Designing a minibinder against a lumazine-binding protein

The target is a lumazine-binding protein from Flavobacteriaceae, possibly a single domain of it. Its site combines a helical stretch with neighbouring strands and loops, and the binder is a helical protein of 77 residues.

Target sequence: MFKKSFKVNGQEDIDDFMLMIDATYHKYSDLTRKDFFAKNSEKIFKTNNSDKLEFEIKNQSLNKIKNLYFTNIFKVDIQILNIDFDLSIIKIKHNFFNQKGELCAILSCNIHWYVKVMTY

Starting binder: MPPLSDEERMLVVLFISMFLRAVRRRPRAGRSPEEIAAELLRRARELGIFSEAAFDALERRFREAASSSRLRRLLRR

Predicted structure:
Amino acid sequence: MFKKSFKVNGQEDIDDFMLMIDATYHKYSDLTRKDFFAKNSEKIFKTNNSDKLEFEIKNQSLNKIKNLYFTNIFKVDIQILNIDFDLSIIKIKHNFFNQKGELCAILSCNIHWYVKVMTY
Amino acid sequence: MPPLSDEERMLVVLFISMFLRAVRRRPRAGRSPEEIAAELLRRARELGIFSEAAFDALERRFREAASSSRLRRLLRR
């Protein structure tokens, strides 16, 4: 299972009580997902400087379970729930874990992938 | 027979996407979808990045995609 560890350093990621705001969950989910895609693309293309695949987030949902504070190291995973090859949709889940390994939040998203046709 | 990992599933998506791009460029290449699929399968084997199960899944997906009337109908439009 692909996981990334983060330590939040920016004040923009938290509220006045040092809690992660909703935008922070989307930010680190996006970073985790982009890194997962990049690492798999590197296995095929050696370098990922030609952006030949495009992914578009169709929707997202966030379910917060436990507070996650800015000063903690936390982990974000990625799990593919389903791939619909006819509609070109990937259903993805991200779990957020604190330093104790407790599940703190779940972010789910649907990703539409498509191939950009390059004229040259 | 273990299920495919998320990484293996993503590699299959990437190869299917390469197939669709190549088919849409057909006027310059002159190759059939079946020929394109065969070349991509050869490339997948040469890269050595697929487990046996993942390669079988990719091969199955390419056969379905190359012969699919749904795909050919979509690409003609």

The starting binder lays its first helix across the site, between the target's helical residues Phe36 to Phe45 and a surface that includes Ile80, Phe85 and Trp113. Every structure and every effect on binding described here is computed, not measured. Each trial mutates the incumbent, the best design so far, and is judged against it.

Trial 1 changes aspartate 6 to asparagine, leucine 11 to isoleucine and leucine 47 to tyrosine. On the target, Asp6 touches Gln79 and hydrogen bonds to the Ile80 backbone, Leu11 rests on Asn40, Lys43 and Ile44, and Leu47 meets Ile44. If these mutations were made, binding would probably be compromised. No reliable pose emerges, and the blame cannot be divided among them.

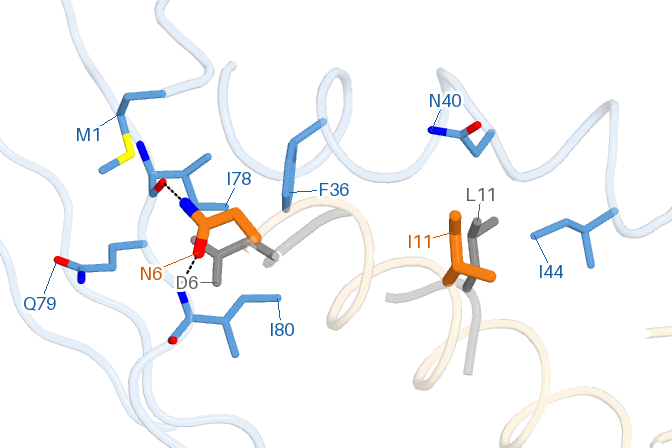
Aspartate 6 to asparagine and leucine 11 to isoleucine near target Asn40, Ile44 and Ile80, with old side chains gray, new ones orange and target residues blue. In every panel, a dashed line is a polar contact in that particular model; the text goes by what most predictions agree on, which may be fewer bonds.

Trial 2 changes methionine 18 to phenylalanine, in the first helix where it lies against the target's Ile44 and Phe45. Relative to the incumbent, the predicted interaction is far weaker. The binder has no dependable placement, perhaps because a rigid ring cannot fit where methionine bends.

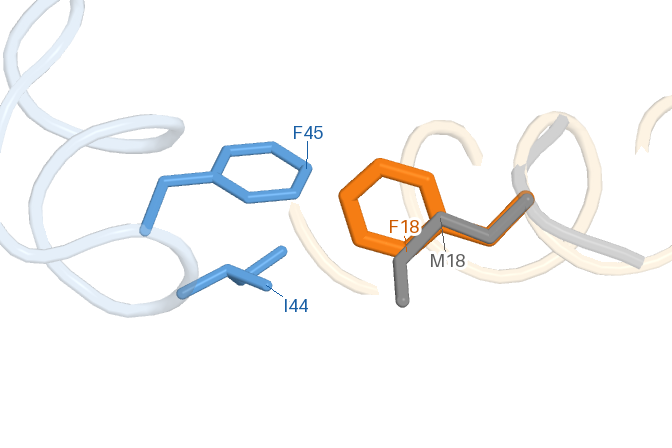
Methionine 18 to phenylalanine, overlaid on the earlier pose beside target Ile44 and Phe45.

Trial 3 changes glutamate 7 to aspartate, leucine 14 to phenylalanine and arginine 21 to aspartate. Glu7 touches the target's Phe36 and Asn40, Leu14 sits among Asn40, Ser41, Ile44 and Leu53, and Arg21 meets Val115. When these are introduced, predicted binding declines sharply. The pose is uncertain, so contacts cannot single out a cause.

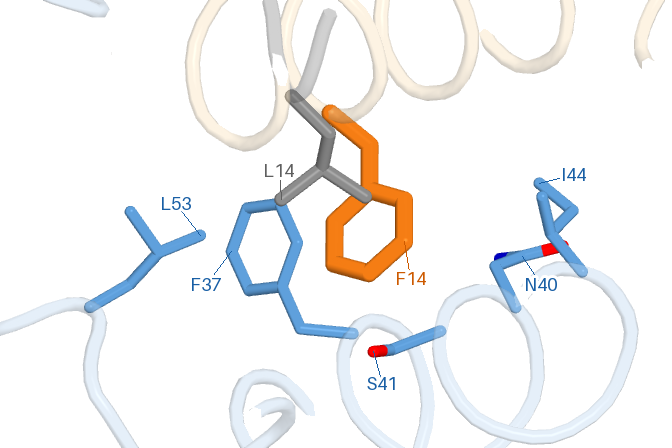
Leucine 14 to phenylalanine among target Phe37, Asn40, Ser41, Ile44 and Leu53.

Trial 4 changes leucine 14 to asparagine, arginine 21 to glutamate and isoleucine 49 to glutamine. Leu14 and Arg21 sit as just described, while Ile49, in a loop, leans on the target's Lys43. For this binder, association is predicted to be strongly disfavored, with no convincing pose. Losing hydrophobic packing could be responsible, as could reversing the charge at 21, which trial 3 also does.

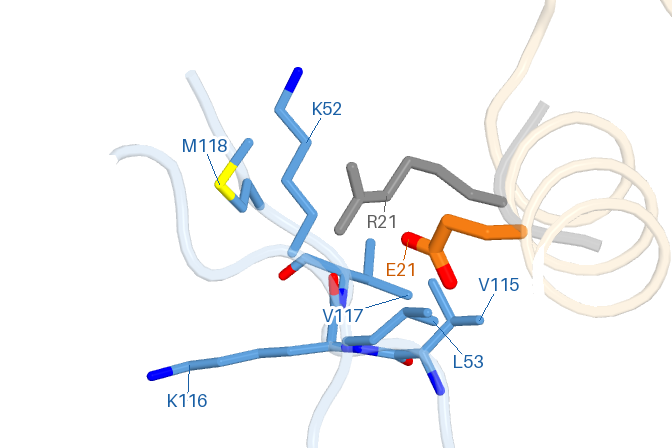
Arginine 21 to glutamate, overlaid on the earlier pose near target Lys52, Val115 and Lys116.

Trial 5 changes valine 13 to tryptophan and serine 17 to isoleucine. Val13 nestles against the target's Ile83, Phe85 and Trp113, and Ser17 hydrogen bonds to Trp113. If both were made, binding would probably be severely compromised. No trustworthy complex forms. Tryptophan may be too bulky for valine's place, though it is not tested alone.

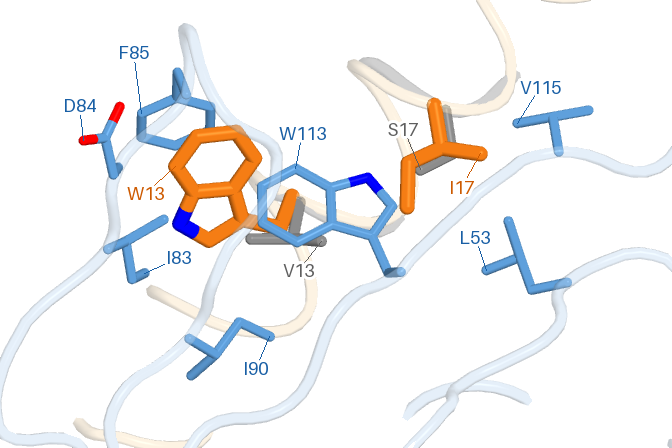
Valine 13 to tryptophan and serine 17 to isoleucine, overlaid on the earlier pose near target Ile83, Phe85 and Trp113.

Trial 6 changes methionine 10 to isoleucine, where the first helix contacts the target's Phe36, Phe37, Asn40 and Phe55. Relative to the incumbent, the predicted interaction is stronger, and this variant takes its place. Ile10 keeps both Phe36 and Phe37 and reaches Ile80, giving up Asn40 and Phe55. Elsewhere, binder Arg24 meets target Val117 and binder Leu14 leaves Asn40. A compact, branched side chain probably fills this hydrophobic hollow with less flexibility to lose on binding.

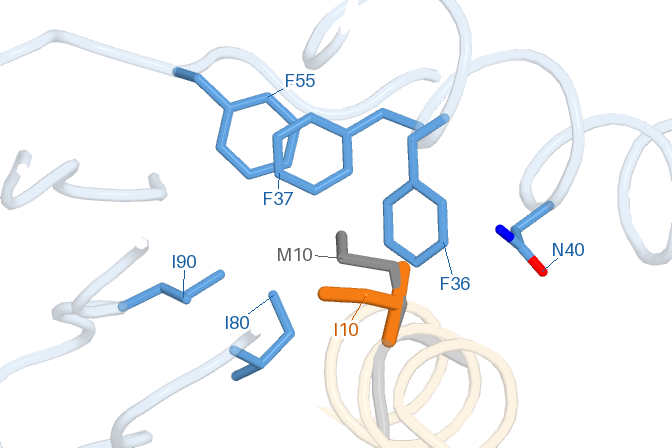
Methionine 10 to isoleucine among target Phe36, Phe37, Phe55 and Ile80.

Trial 7 changes serine 17 to glycine. In the current incumbent, Ser17 only grazes the target's Leu53, Trp113 and Val115. When glycine is introduced, predicted binding holds steady, and the incumbent stays. Gly17 brushes Leu53 and Val115, suggesting that the serine side chain contributes little.

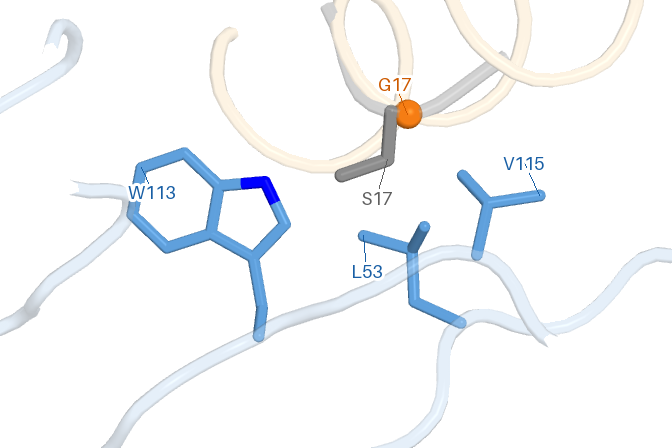
Serine 17 to glycine near target Leu53, Trp113 and Val115.

Trial 8 again changes methionine 18 to phenylalanine, now with Ile10 present. Met18 still rests on the target's Ile44 and Phe45. For this binder, association is predicted to be strongly disfavored. The pose is unresolved once more, strengthening the inference that the ring fits poorly here.

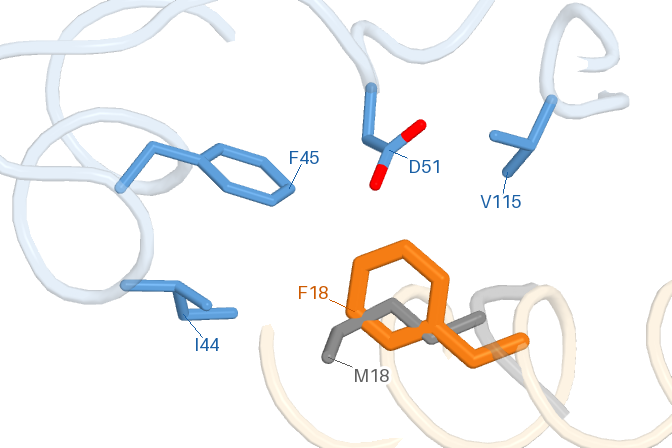
Methionine 18 to phenylalanine near target Ile44, Phe45 and Asp51.

Trial 9 changes arginine 61 to valine, in the third helix, where the arginine lies against the target's Phe85. If this were done, binding would probably be badly compromised. The model finds no secure pose. Arginine's long, flat-ended side chain can cover an aromatic ring, whereas valine may be too short and is also less suited to a helix.

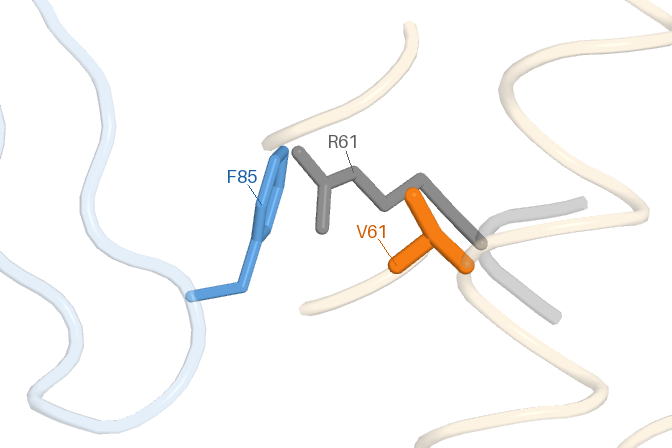
Arginine 61 to valine beside target Phe85.

Trial 10 changes glutamate 7 to aspartate and leucine 11 to arginine. Glu7 touches the target's Phe36 and Asn40, and Leu11 covers Asn40, Lys43 and Ile44. Relative to the incumbent, the predicted interaction is stronger, so both are carried forward. Both new residues keep the old contacts and hydrogen bond to Asn40, and Asp7 forms a salt bridge with target Lys39. Binder Leu14 regains Asn40 and Ile49 meets Ile44, while Arg24 leaves Val117. The added polar pairing plausibly outweighs placing Arg11 near the positive Lys43, though neither mutation can be credited alone.

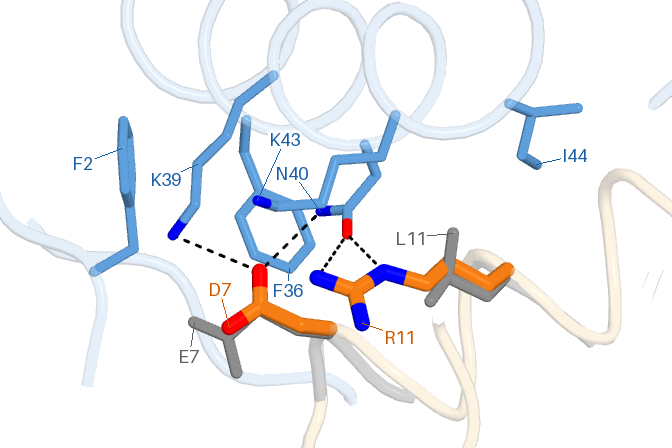
Leucine 11 to arginine and glutamate 7 to aspartate near target Lys39, Asn40 and Lys43.

Trial 11 changes isoleucine 10 to alanine, isoleucine 16 to valine and leucine 74 to isoleucine. Ile10 contacts the target's Phe36, Phe37 and Ile80, Ile16 touches Phe85, and Leu74, in the fourth helix, has no lasting target contact. When these are introduced, predicted binding declines steeply and the pose becomes unreliable. Shrinking the interface side chains may leave too little hydrophobic surface.

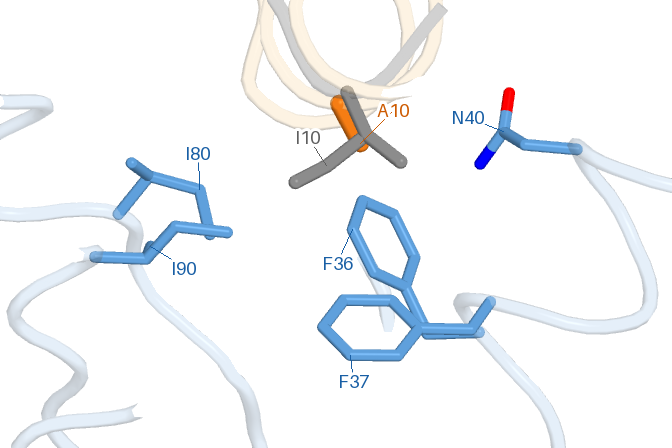
Isoleucine 10 to alanine, overlaid on the earlier pose near target Phe36, Phe37 and Ile80.

Trial 12 changes valine 13 to isoleucine, isoleucine 16 to leucine and arginine 61 to tyrosine. All three touch the target's Phe85, and Val13 also meets Ile83, Ile90 and Trp113. For this binder, association is predicted to be disfavored relative to the incumbent. The new residues keep the same partners, and binder Arg9 adds target Ile83, so the contacts do not explain the decline.

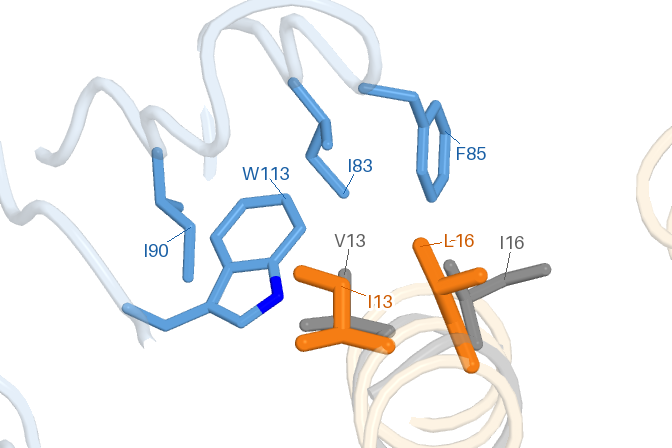
Valine 13 to isoleucine and isoleucine 16 to leucine near target Ile83, Phe85, Ile90 and Trp113.

Trial 13 changes leucine 14 to phenylalanine, serine 17 to isoleucine and phenylalanine 62 to leucine. Leu14 contacts the target's Asn40, Ser41, Ile44 and Leu53, and Ser17 now touches Leu53 and hydrogen bonds to Trp113. Phe62, in the third helix, makes no consistent target contact. If these were made, binding would probably be improved, and the variant becomes the incumbent.

Phe14 adds target Phe37 and Phe55 to leucine's partners, while Ile17 trades the hydrogen bond for packing against Leu53, Phe55 and Trp113. Leu62 stays off the interface. Binder Ile10 gains Asn40 and Arg24 gains Val115, as Asp7 loses Phe36. Fuller coverage of the hydrophobic surface is the likely reason, though no mutation is isolated. Phe14 and Ile17 also appear in trials 3 and 5, so those setbacks may reflect their companion mutations or the earlier background.

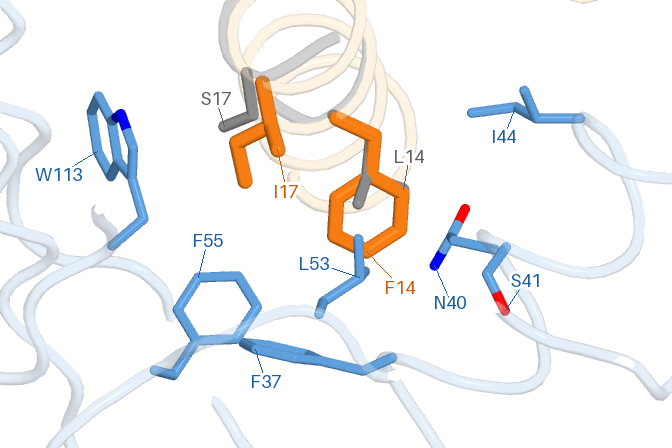
Leucine 14 to phenylalanine and serine 17 to isoleucine among target Phe37, Leu53, Phe55 and Trp113.

Trial 14 changes isoleucine 10 to alanine by itself. Ile10 now touches the target's Phe36, Phe37, Asn40 and Ile80. Relative to the incumbent, the predicted interaction is far weaker. Ala10 holds no stable contact and the pose shifts, with binder Phe14 and Ile17 leaving target Phe55 and Arg24 leaving Val115. Position 10 appears to anchor the whole helix.

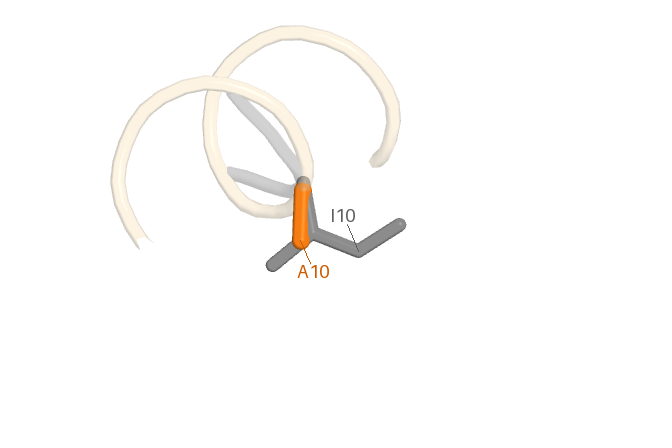
Isoleucine 10 to alanine, with the old binder overlaid on the new pose and no target residue near enough to draw.

Trial 15 changes methionine 18 to leucine and leucine 20 to phenylalanine. Met18 rests on the target's Ile44 and Phe45, and Leu20 on Val115. When both are introduced, predicted binding holds steady, and neither is kept. Each retains its partners. Binder Phe14 gains target Phe45 and Arg24 gains Met118, but Arg21 and Arg24 lose Val115, and Arg11's charge moves away from Lys43. These shifts may cancel, and position 18 seems to accept leucine more readily than a ring.

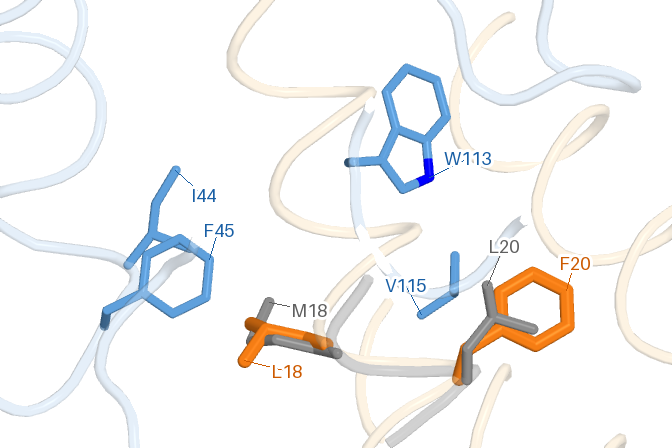
Methionine 18 to leucine and leucine 20 to phenylalanine near target Ile44, Phe45 and Val115.

Trial 16 changes aspartate 6 to glycine, arginine 11 to methionine and leucine 47 to valine. Asp6 hydrogen bonds to the target's Ile80 backbone, Arg11 bonds to Asn40 while covering Lys43 and Ile44, and Leu47 only skims those last two. For this binder, association is predicted to be strongly disfavored, without a credible pose. Lost hydrogen bonds or weakened helices could each contribute.

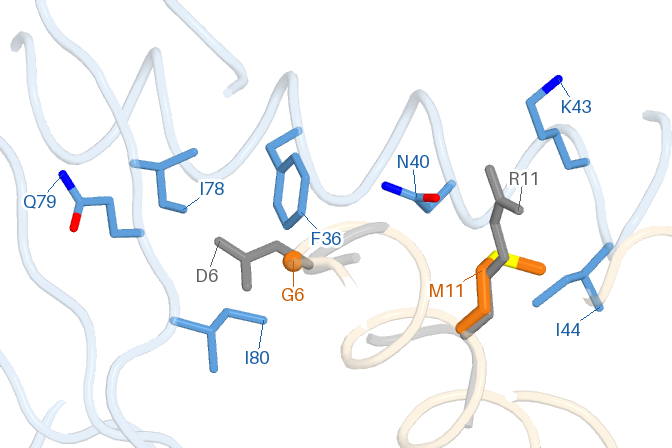
Arginine 11 to methionine and aspartate 6 to glycine, overlaid on the earlier pose near target Asn40, Lys43 and Ile80.

Trial 17 changes isoleucine 10 to serine, at its seat among the target's Phe36, Phe37, Asn40 and Ile80. If this were made, binding would probably be severely compromised. The binder adopts a different pose, in which Ser10 has no persistent contact. Like alanine, serine is presumably too small, and its hydroxyl is ill suited to this greasy hollow.

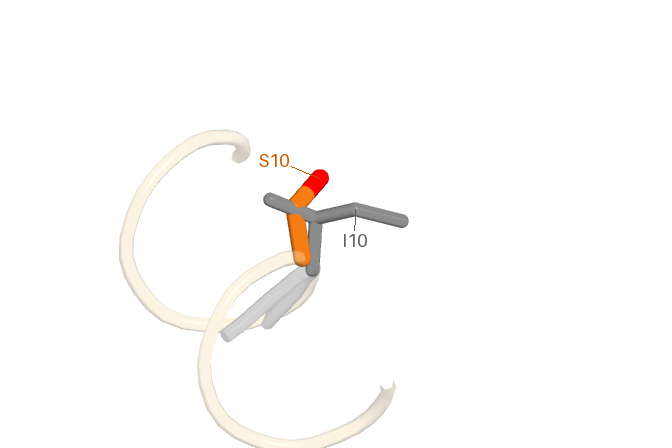
Isoleucine 10 to serine, with the old binder overlaid on the new pose and no target residue near enough to draw.

The best design overall comes from trial 13 and carries Asp7, Ile10, Arg11, Phe14, Ile17 and Leu62. Its modelled interface is confident, and it is predicted to bind far better than the start.

Final binder: MPPLSDDERIRVVFFIIMFLRAVRRRPRAGRSPEEIAAELLRRARELGIFSEAAFDALERRLREAASSSRLRRLLRR

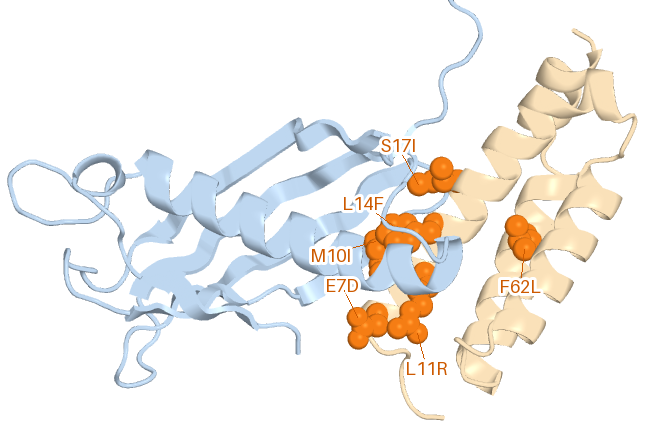
The final complex, with the target pale blue, the binder pale orange and side chains that differ from the start as orange spheres.

The predictions favor a binder helix with a hydrophobic face and polar edges. The clearest requirement is a substantial nonpolar residue at binder position 10, with isoleucine the best tried, against target Phe36, Phe37 and Ile80. Phe14 and Ile17, favored as part of a group, extend that face over target Leu53, Phe55 and Trp113. Position 18 suits methionine, or apparently leucine, against target Ile44 and Phe45, while binder Val13, Ile16 and the long Arg61 surround target Phe85. At the edge, the favored design pairs Asp7 and Arg11 with target Asn40, Asp7 with Lys39, and Asp6 with the Ile80 backbone.

The predictions argue most directly against alanine or serine at binder position 10, phenylalanine at 18 and valine at 61. Tryptophan at 13, asparagine at 14, an acid at 21 and replacements for Asp6 also merit caution, although each is seen only alongside other mutations.